# Side-chain requirements of a nanobody designed against a HipA subdomain protein

The target is a HipA N-terminal subdomain 1 domain-containing protein from Rhodobacterales.

Target sequence: MLFTARHGLSQSQIAFVRYPDLSALPDRPGLFALLGPRSAGQAGPLYFGHADHSMLRQIPQDPGFGHAIRRGLTGFAAAYLPSGVDPRALVDALAANYDAPVNAAAHALAEIEHAQAKIHKKSRARQLIAH

Starting nanobody, numbered sequentially rather than by an antibody scheme: QVQLVESGGGLVQAGGSLRLSCAASGFTEDIYNVAWYRQAPGKEREWVAAINLYVGLTRYADSVKGRFTISRDNAKNTVYLQMNSLKPEDTAVYYCNVKAIDDSDRVYTYWGQGTQVTVSA

This is the structural model for those sequences.
Amino acid sequence: MLFTARHGLSQSQIAFVRYPDLSALPDRPGLFALLGPRSAGQAGPLYFGHADHSMLRQIPQDPGFGHAIRRGLTGFAAAYLPSGVDPRALVDALAANYDAPVNAAAHALAEIEHAQAKIHKKSRARQLIAH
Amino acid sequence: QVQLVESGGGLVQAGGSLRLSCAASGFTEDIYNVAWYRQAPGKEREWVAAINLYVGLTRYADSVKGRFTISRDNAKNTVYLQMNSLKPEDTAVYYCNVKAIDDSDRVYTYWGQGTQVTVSA
């Protein structure tokens, strides 16, 4: 399956391979997508991320994993990290282009928590937060 | 204490049917995915089917699509694999795989001990 990352006026198509289960993921670095039902009932990307060492070991510890599970995670997709591109910027471009709900929710909640921490000088209880 | 109890395996003629059960008990976490895997002699364990318990979506390997049906009994934390039109190539040990998540978003994977399915020509 192909996902498009947009960078201003530029764009890249990235080939992802689908995997039915976490244990089928390769033990290597990569870009990943967590797949599940979207608001229109179509399957699609809930969350984009990257692993610098091992998708197999790092995805279960990614803050977006639990949130994707609660949205009905049904599958995985993975791609190689492209050379010459910051993987964080690439993940952000993918998430924005597909309006991935877990990435969007994590960003919005982090902004709210940052503003509240400045006002109250307290940490917040963990819930629906991507760290 | 967490327990997974698989049952329903056996010997059946080609074209026959079996129903496997995976009963889960003692979980303090939320079970969110139940999958069936199988392993034939000399082959790697392969994914067969899964059900997501938050949304009820089912998924199947191409080799079993249309013949196997995964379902759950909401009252009993039990998942079934109905296997119809069985072929000799379905002969394998079948394993239940349960994934659960706790209140702190930690994910746990549990495997059953397996149940033998043998399909004779």
């Amino acid at each position: 399956m192909l996902f498009t990352a947009r960078h201003g006026l530029s764009q890249s198509q990235i080939a992802f391979v689908r995997y039915p289960d976490l244990s089928a993921l390769p033990d290597r670095p990569g870009l990943f997508a967590l797949l599940g039902p979207r608001s229109a009932g179509q399957a699609g990307p809930l969350y984009f991320g990257h692993a610098d060492h091992s998708m197999l070991r790092q995805i279960p510890q990614d803050p977006g994993f639990g949130h994707a599970i609660r949205r009905g995670l049904t599958g995985f997709a993975a791609a190689y990290l492209p050379s010459g591109v910051d993987p964080r910027a690439l993940v952000d471009a993918l998430a924005a282009n597909y309006d991935a709900p877990v990435n969007a929710a994590a960003h919005a909640l982090a902004e709210i928590e940052h503003a509240q921490a400045k006002i109250h000088k307290k940490s917040r209880a963990r819930q629906l937060i991507a760290h | 204490q967490v327990q997974l109890v698989e049952s329903g395996g056996g010997l059946v003629q080609a074209g026959g049917s079996l129903r496997l059960s995976c009963a889960a008990s003692g979980f303090t976490e939320d079970i969110y995915n139940v999958a069936w895997y199988r392993q034939a002699p000399g082959k790697e364990r392969e994914w067969v089917a899964a059900i997501n318990l938050y949304v009820g979506l089912t998924r199947y390997a191409d080799s079993v699509k249309g013949r196997f049906t995964i379902s759950r009994d909401n009252a009993k934390n039990t998942v079934y694999l109905q296997m119809n039109s069985l072929k000799p190539e379905d002969t394998a040990v079948y394993y239940c795989n349960v994934k659960a998540i706790d209140d702190s978003d930690r994910v746990y994977t549990y495997w059953g001990q397996g149940t033998q399915v043998t399909v004779s020509a």

All structures and outcomes described here are computational predictions, and none has been tested by experiment.

## The CDR2 and CDR3 loops

The first candidate is Asn52Thr, in CDR2 of the binder. If this mutation were made, binding would probably be compromised. Asn52 rests against target Gly72 and hydrogen-bonds to the backbone of target Leu73, whereas the threonine variant cannot be placed reliably on the target. A shorter, branched side chain may fail to reach that backbone.

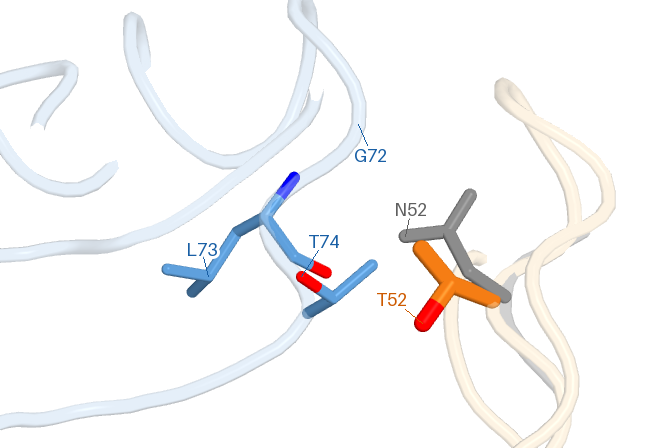
Asn52Thr overlaid on the earlier pose, with the old side chain in gray, the new one in orange and target Gly72, Leu73 and Thr74 in blue. Throughout, dashed lines are the polar contacts of just the one model drawn; a bond that most other predictions lack is treated as absent in the text.

Carrying Asp102Arg in CDR3, the binder is predicted to bind less well than the running best, still the starting design. Asp102 hydrogen-bonds to target Arg70 through its own backbone, and the variant has no well-defined binding mode. A backbone contact does not explain this, although a positive charge might disturb the loop or its approach to Arg70.

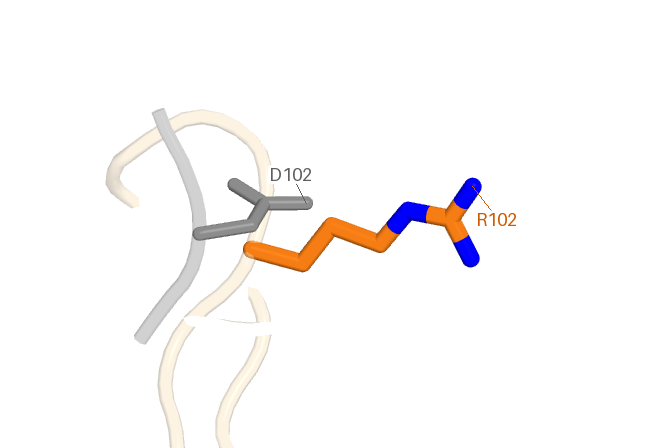
Asp102Arg, with no target residue near enough to be drawn.

The verdict on Asp105Gly, also in CDR3, is poorer predicted binding. Asp105 forms a salt bridge with target Arg70, and with glycine no dependable complex emerges. Both the missing charge and a more flexible loop could contribute.

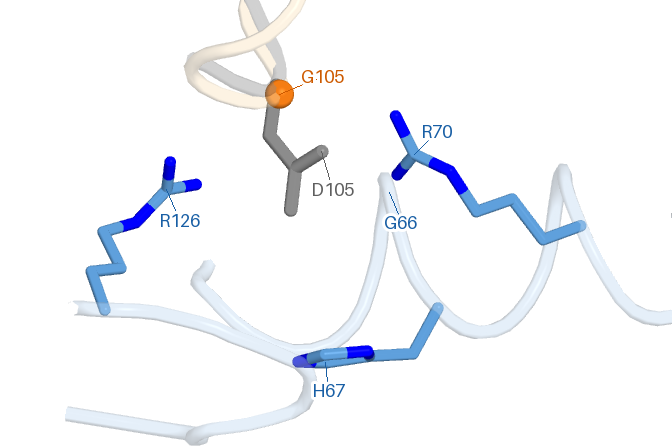
Asp105Gly overlaid on the earlier pose, with target Gly66, His67, Arg70 and Arg126.

If Arg59Trp were made in CDR2, binding would probably weaken. Arg59 hydrogen-bonds to the backbones of target Pro20 and Thr74 and lies against the latter; with tryptophan, the binder's position becomes uncertain. A rigid indole presumably cannot reproduce the reach and hydrogen bonding of arginine.

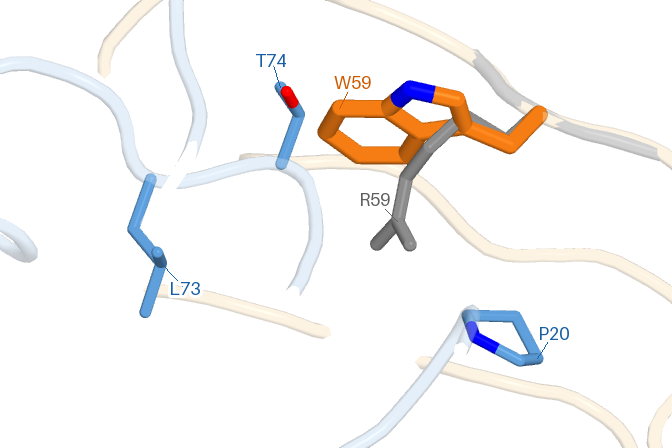
Arg59Trp overlaid on the earlier pose, with target Pro20, Leu73 and Thr74.

With Ile101Gln in CDR3, the binder is expected to be impaired in binding relative to the running best. Ile101 sits against Gly66, Ile69 and Arg70 of a target helix, while the glutamine variant finds no convincing placement. A polar amide is probably a poor match for this surface. The starting design remains the running best.

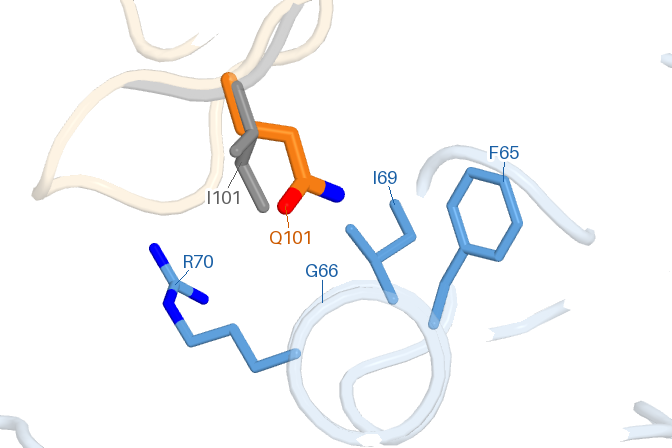
Ile101Gln overlaid on the earlier pose, with target Phe65, Gly66, Ile69 and Arg70.

## CDR1 and the tip of CDR3

For Tyr32Trp, in CDR1, the prediction is greatly improved binding. Tyrosine contacts only target Ile69, whereas tryptophan also reaches Phe65 and Leu73, suggesting that the larger ring system covers this hydrophobic patch more fully. Elsewhere, binder Tyr37 gains contact with target Ser23 and a hydrogen bond to the backbone of target Ala24, and binder Asn97 gains a hydrogen bond to the same serine. Binder Arg59 no longer lies against target Thr74. This candidate becomes the running best.

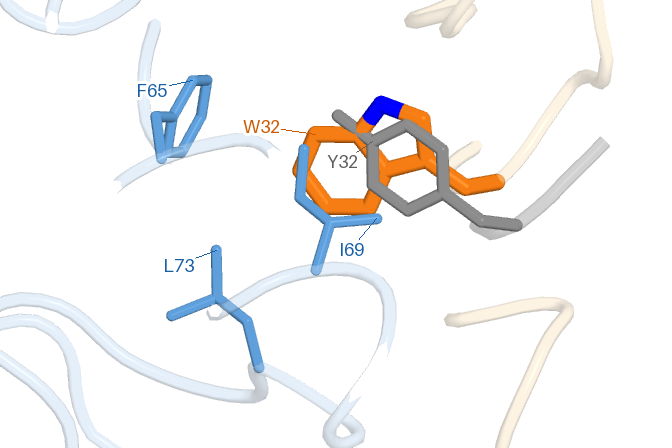
Tyr32Trp with target Phe65, Ile69 and Leu73.

If Trp32Met were then made, binding would probably be severely compromised. Where tryptophan spans target Phe65, Ile69 and Leu73, methionine leaves the complex poorly defined. Hydrophobicity alone appears insufficient, perhaps because a flexible chain lacks the broad, flat face of an indole.

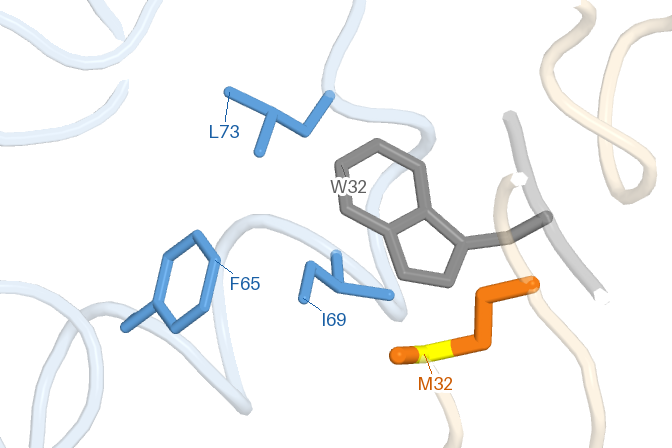
Trp32Met with target Phe65, Ile69 and Leu73.

Carrying Asp105Gly, now alongside Trp32, the binder is predicted to bind more weakly than the running best. Asp105 here touches target Gly66 as well as pairing with target Arg70. Glycine keeps no consistent contact, and the backbone hydrogen bond from binder Asp102 to Arg70 also disappears. The aspartate may therefore hold the neighbouring stretch of loop against the helix.

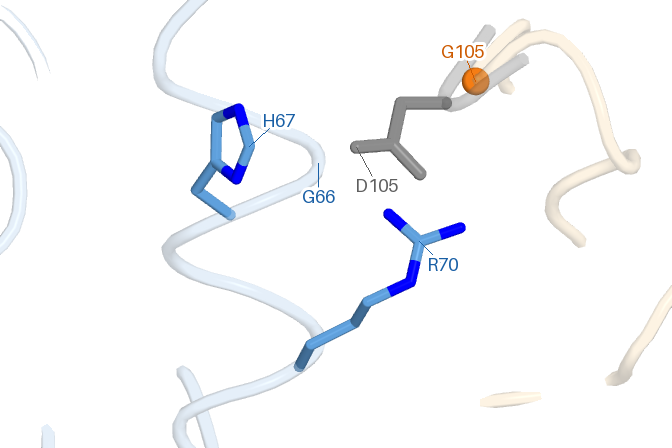
Asp105Gly with target Gly66, His67 and Arg70.

On balance, Ala35Thr in CDR1 leaves predicted binding about the same. Either residue only grazes target Asp21. Binder Tyr37 exchanges its packing against target Ser23 and its bond to the Ala24 backbone for a hydrogen bond to Ser23. Binder Asn52 and Arg59 regain packing against target Gly72 and Thr74, respectively, while binder Trp32 loses target Phe65. These shifts seem to cancel, and the mutation is not kept.

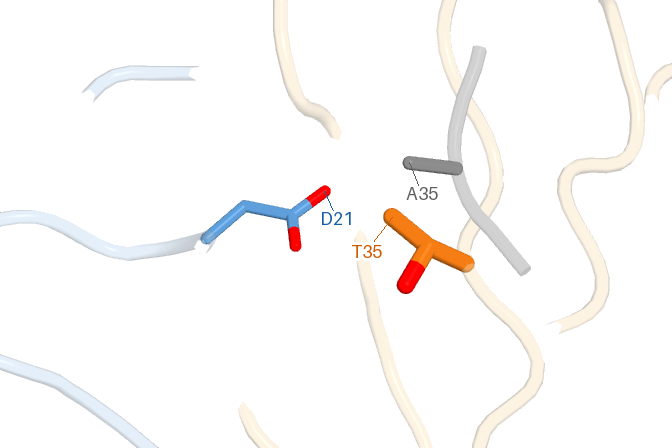
Ala35Thr with target Asp21.

If Asp105Glu were made, binding would probably suffer greatly. Aspartate engages target Gly66 and Arg70, but the glutamate variant has no trustworthy placement despite its identical charge. Taken with the glycine results, this suggests that the site needs a carboxylate at a particular distance from the binder's backbone.

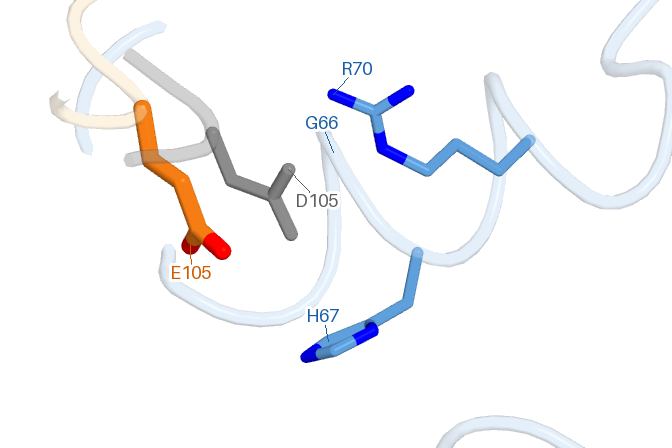
Asp105Glu overlaid on the earlier pose, with target Gly66, His67 and Arg70.

Bearing Ala35Gln, the binder is expected to bind far less well than the running best. Alanine makes only marginal contact with target Asp21, and with glutamine the bound arrangement is unresolved. Since threonine is tolerated, the position may have room only for small side chains. The running best still carries Tyr32Trp alone.

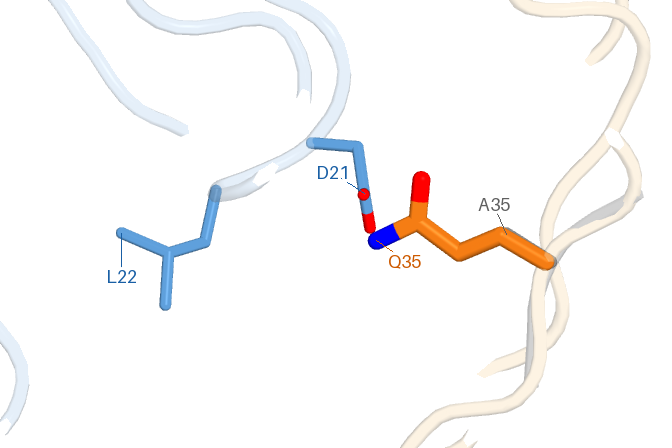
Ala35Gln overlaid on the earlier pose, with target Asp21 and Leu22.

## The surface around target Leu22 and Ile69

The outcome for Thr109Ile, in CDR3, is improved predicted binding. Threonine merely brushes target Leu22 and Ser23, whereas isoleucine settles against Leu22, plausibly because a larger, wholly nonpolar side chain suits the leucine. Binder Ile101 picks up contact with target Arg70, while binder Tyr54 and Val55 lose their packing against target Arg70 and Gly72, respectively. The mutation joins Tyr32Trp in the running best.

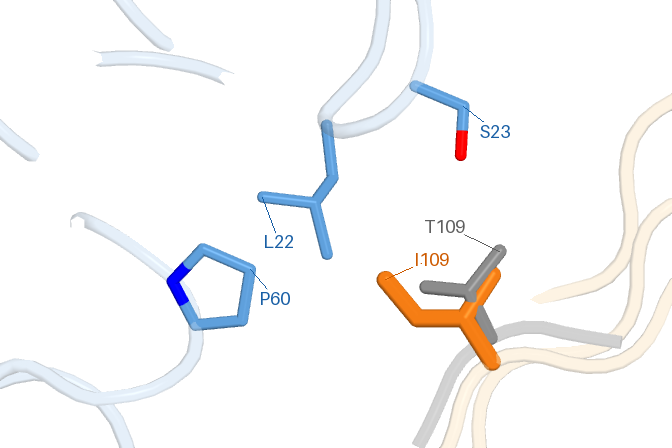
Thr109Ile with target Leu22, Ser23 and Pro60.

If Lys99Arg were made in CDR3, binding would probably be much weaker. Lys99 forms a salt bridge with target Asp21 and lies against target Leu22. Arginine preserves the charge, yet no reliable complex results, so its bulkier guanidinium group may not fit here.

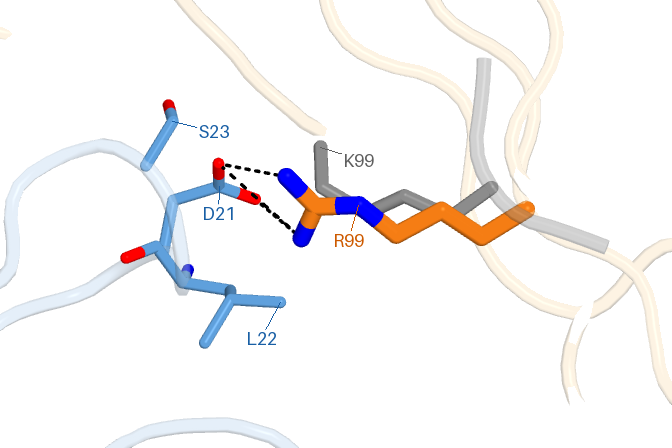
Lys99Arg with target Asp21, Leu22 and Ser23.

Carrying Ile101Tyr, the binder is predicted to be strongly impaired in binding relative to the running best. Tyrosine retains the isoleucine's contacts with target Gly66 and Ile69 and adds a hydrogen bond to the Gly66 backbone, but gives up target Arg70. Although binder Tyr54 regains contact with that arginine, binder Asp102 loses its backbone bond to it, and binder Asp105 parts from Gly66. The ring may displace CDR3 at a cost the new hydrogen bond cannot repay.

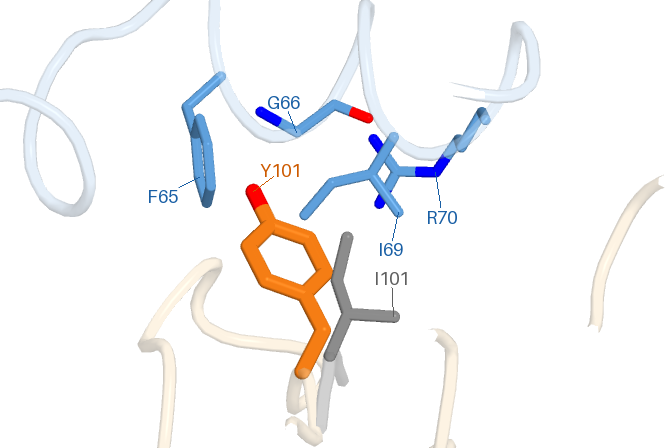
Ile101Tyr with target Phe65, Gly66, Ile69 and Arg70.

The verdict on Lys99Val is improved predicted binding. Valine forfeits the salt bridge to target Asp21 but keeps contact with target Leu22, and binder Asn33 now hydrogen-bonds to the aspartate. Binder Trp32 extends to target Phe76, and binder Tyr37 bonds to the backbone of target Ser23. Meanwhile, target Thr74 loses its contact with binder Leu57 and its backbone bond to binder Arg59. A compact nonpolar residue may let the surrounding surfaces fit more closely, which would also accord with the arginine result. The mutation is carried forward.

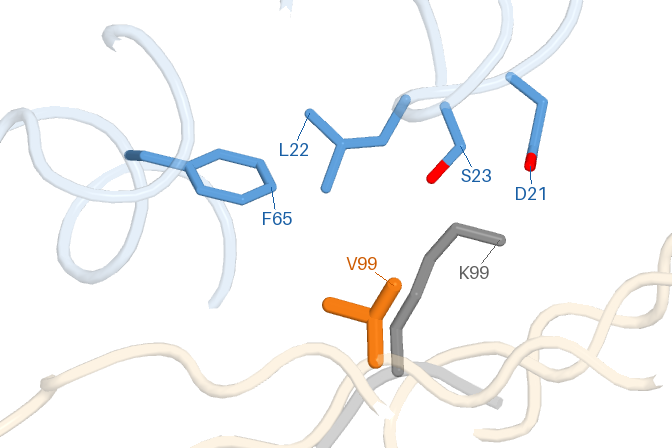
Lys99Val with target Asp21, Leu22, Ser23 and Phe65.

If Trp32Thr were made in this running best, binding would probably be compromised. Tryptophan covers target Phe65, Ile69, Leu73 and Phe76, of which threonine reaches only Ile69. Binder Val107 gains contact with Ile69, but binder Asn97 loses its hydrogen bond to target Ser23, and binder Val99 separates from target Leu22. The large ring thus appears to support neighbouring interactions as well as its own, and Trp32 is retained.

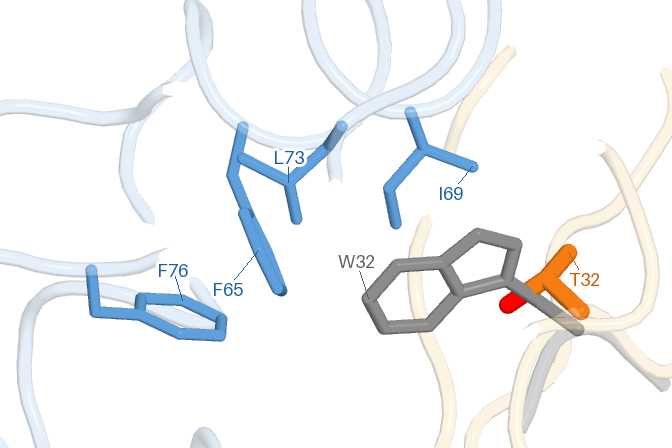
Trp32Thr with target Phe65, Ile69, Leu73 and Phe76.

## The interface as a whole

The best design overall combines Tyr32Trp, Lys99Val and Thr109Ile. It is predicted to bind far better than the starting nanobody, and its interface is modelled with confidence.

Final sequence: QVQLVESGGGLVQAGGSLRLSCAASGFTEDIWNVAWYRQAPGKEREWVAAINLYVGLTRYADSVKGRFTISRDNAKNTVYLQMNSLKPEDTAVYYCNVVAIDDSDRVYIYWGQGTQVTVSA

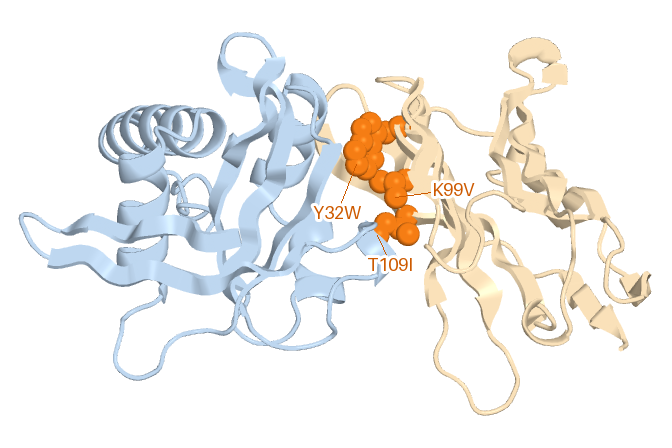
The final complex, with the target in pale blue, the binder in pale orange and the side chains changed by Tyr32Trp, Lys99Val and Thr109Ile as orange spheres.

The predictions favor a binder with closely fitted hydrophobic side chains. Position 32 does best with a broad aromatic residue, tryptophan, over target Phe65, Ile69, Leu73 and Phe76. Branched aliphatic residues suit the adjoining sites, with binder Val99 and Ile109 against target Leu22 and binder Ile101 against the helix bearing target Ile69.

Around these, the predictions favor retaining Asp105 and Asp102 opposite target Arg70, and Arg59 at the backbone of target Pro20. Target Asp21 finds polar partners in binder Asn33, Tyr37 and Arg59, so it needs no charge at position 99. Binder Asn52 is preferred to threonine in the starting design, although it is not among the final contacts.

The substitutions to avoid in the binder, on these predictions, are smaller residues at 32, long ones such as glutamine at 35 or arginine at 99, tryptophan at 59, glutamine or tyrosine at 101, arginine at 102, and removal or lengthening of the acidic side chain at 105. Against this target, preserving charge or hydrophobicity appears to be insufficient unless the side chain also has a suitable size and shape.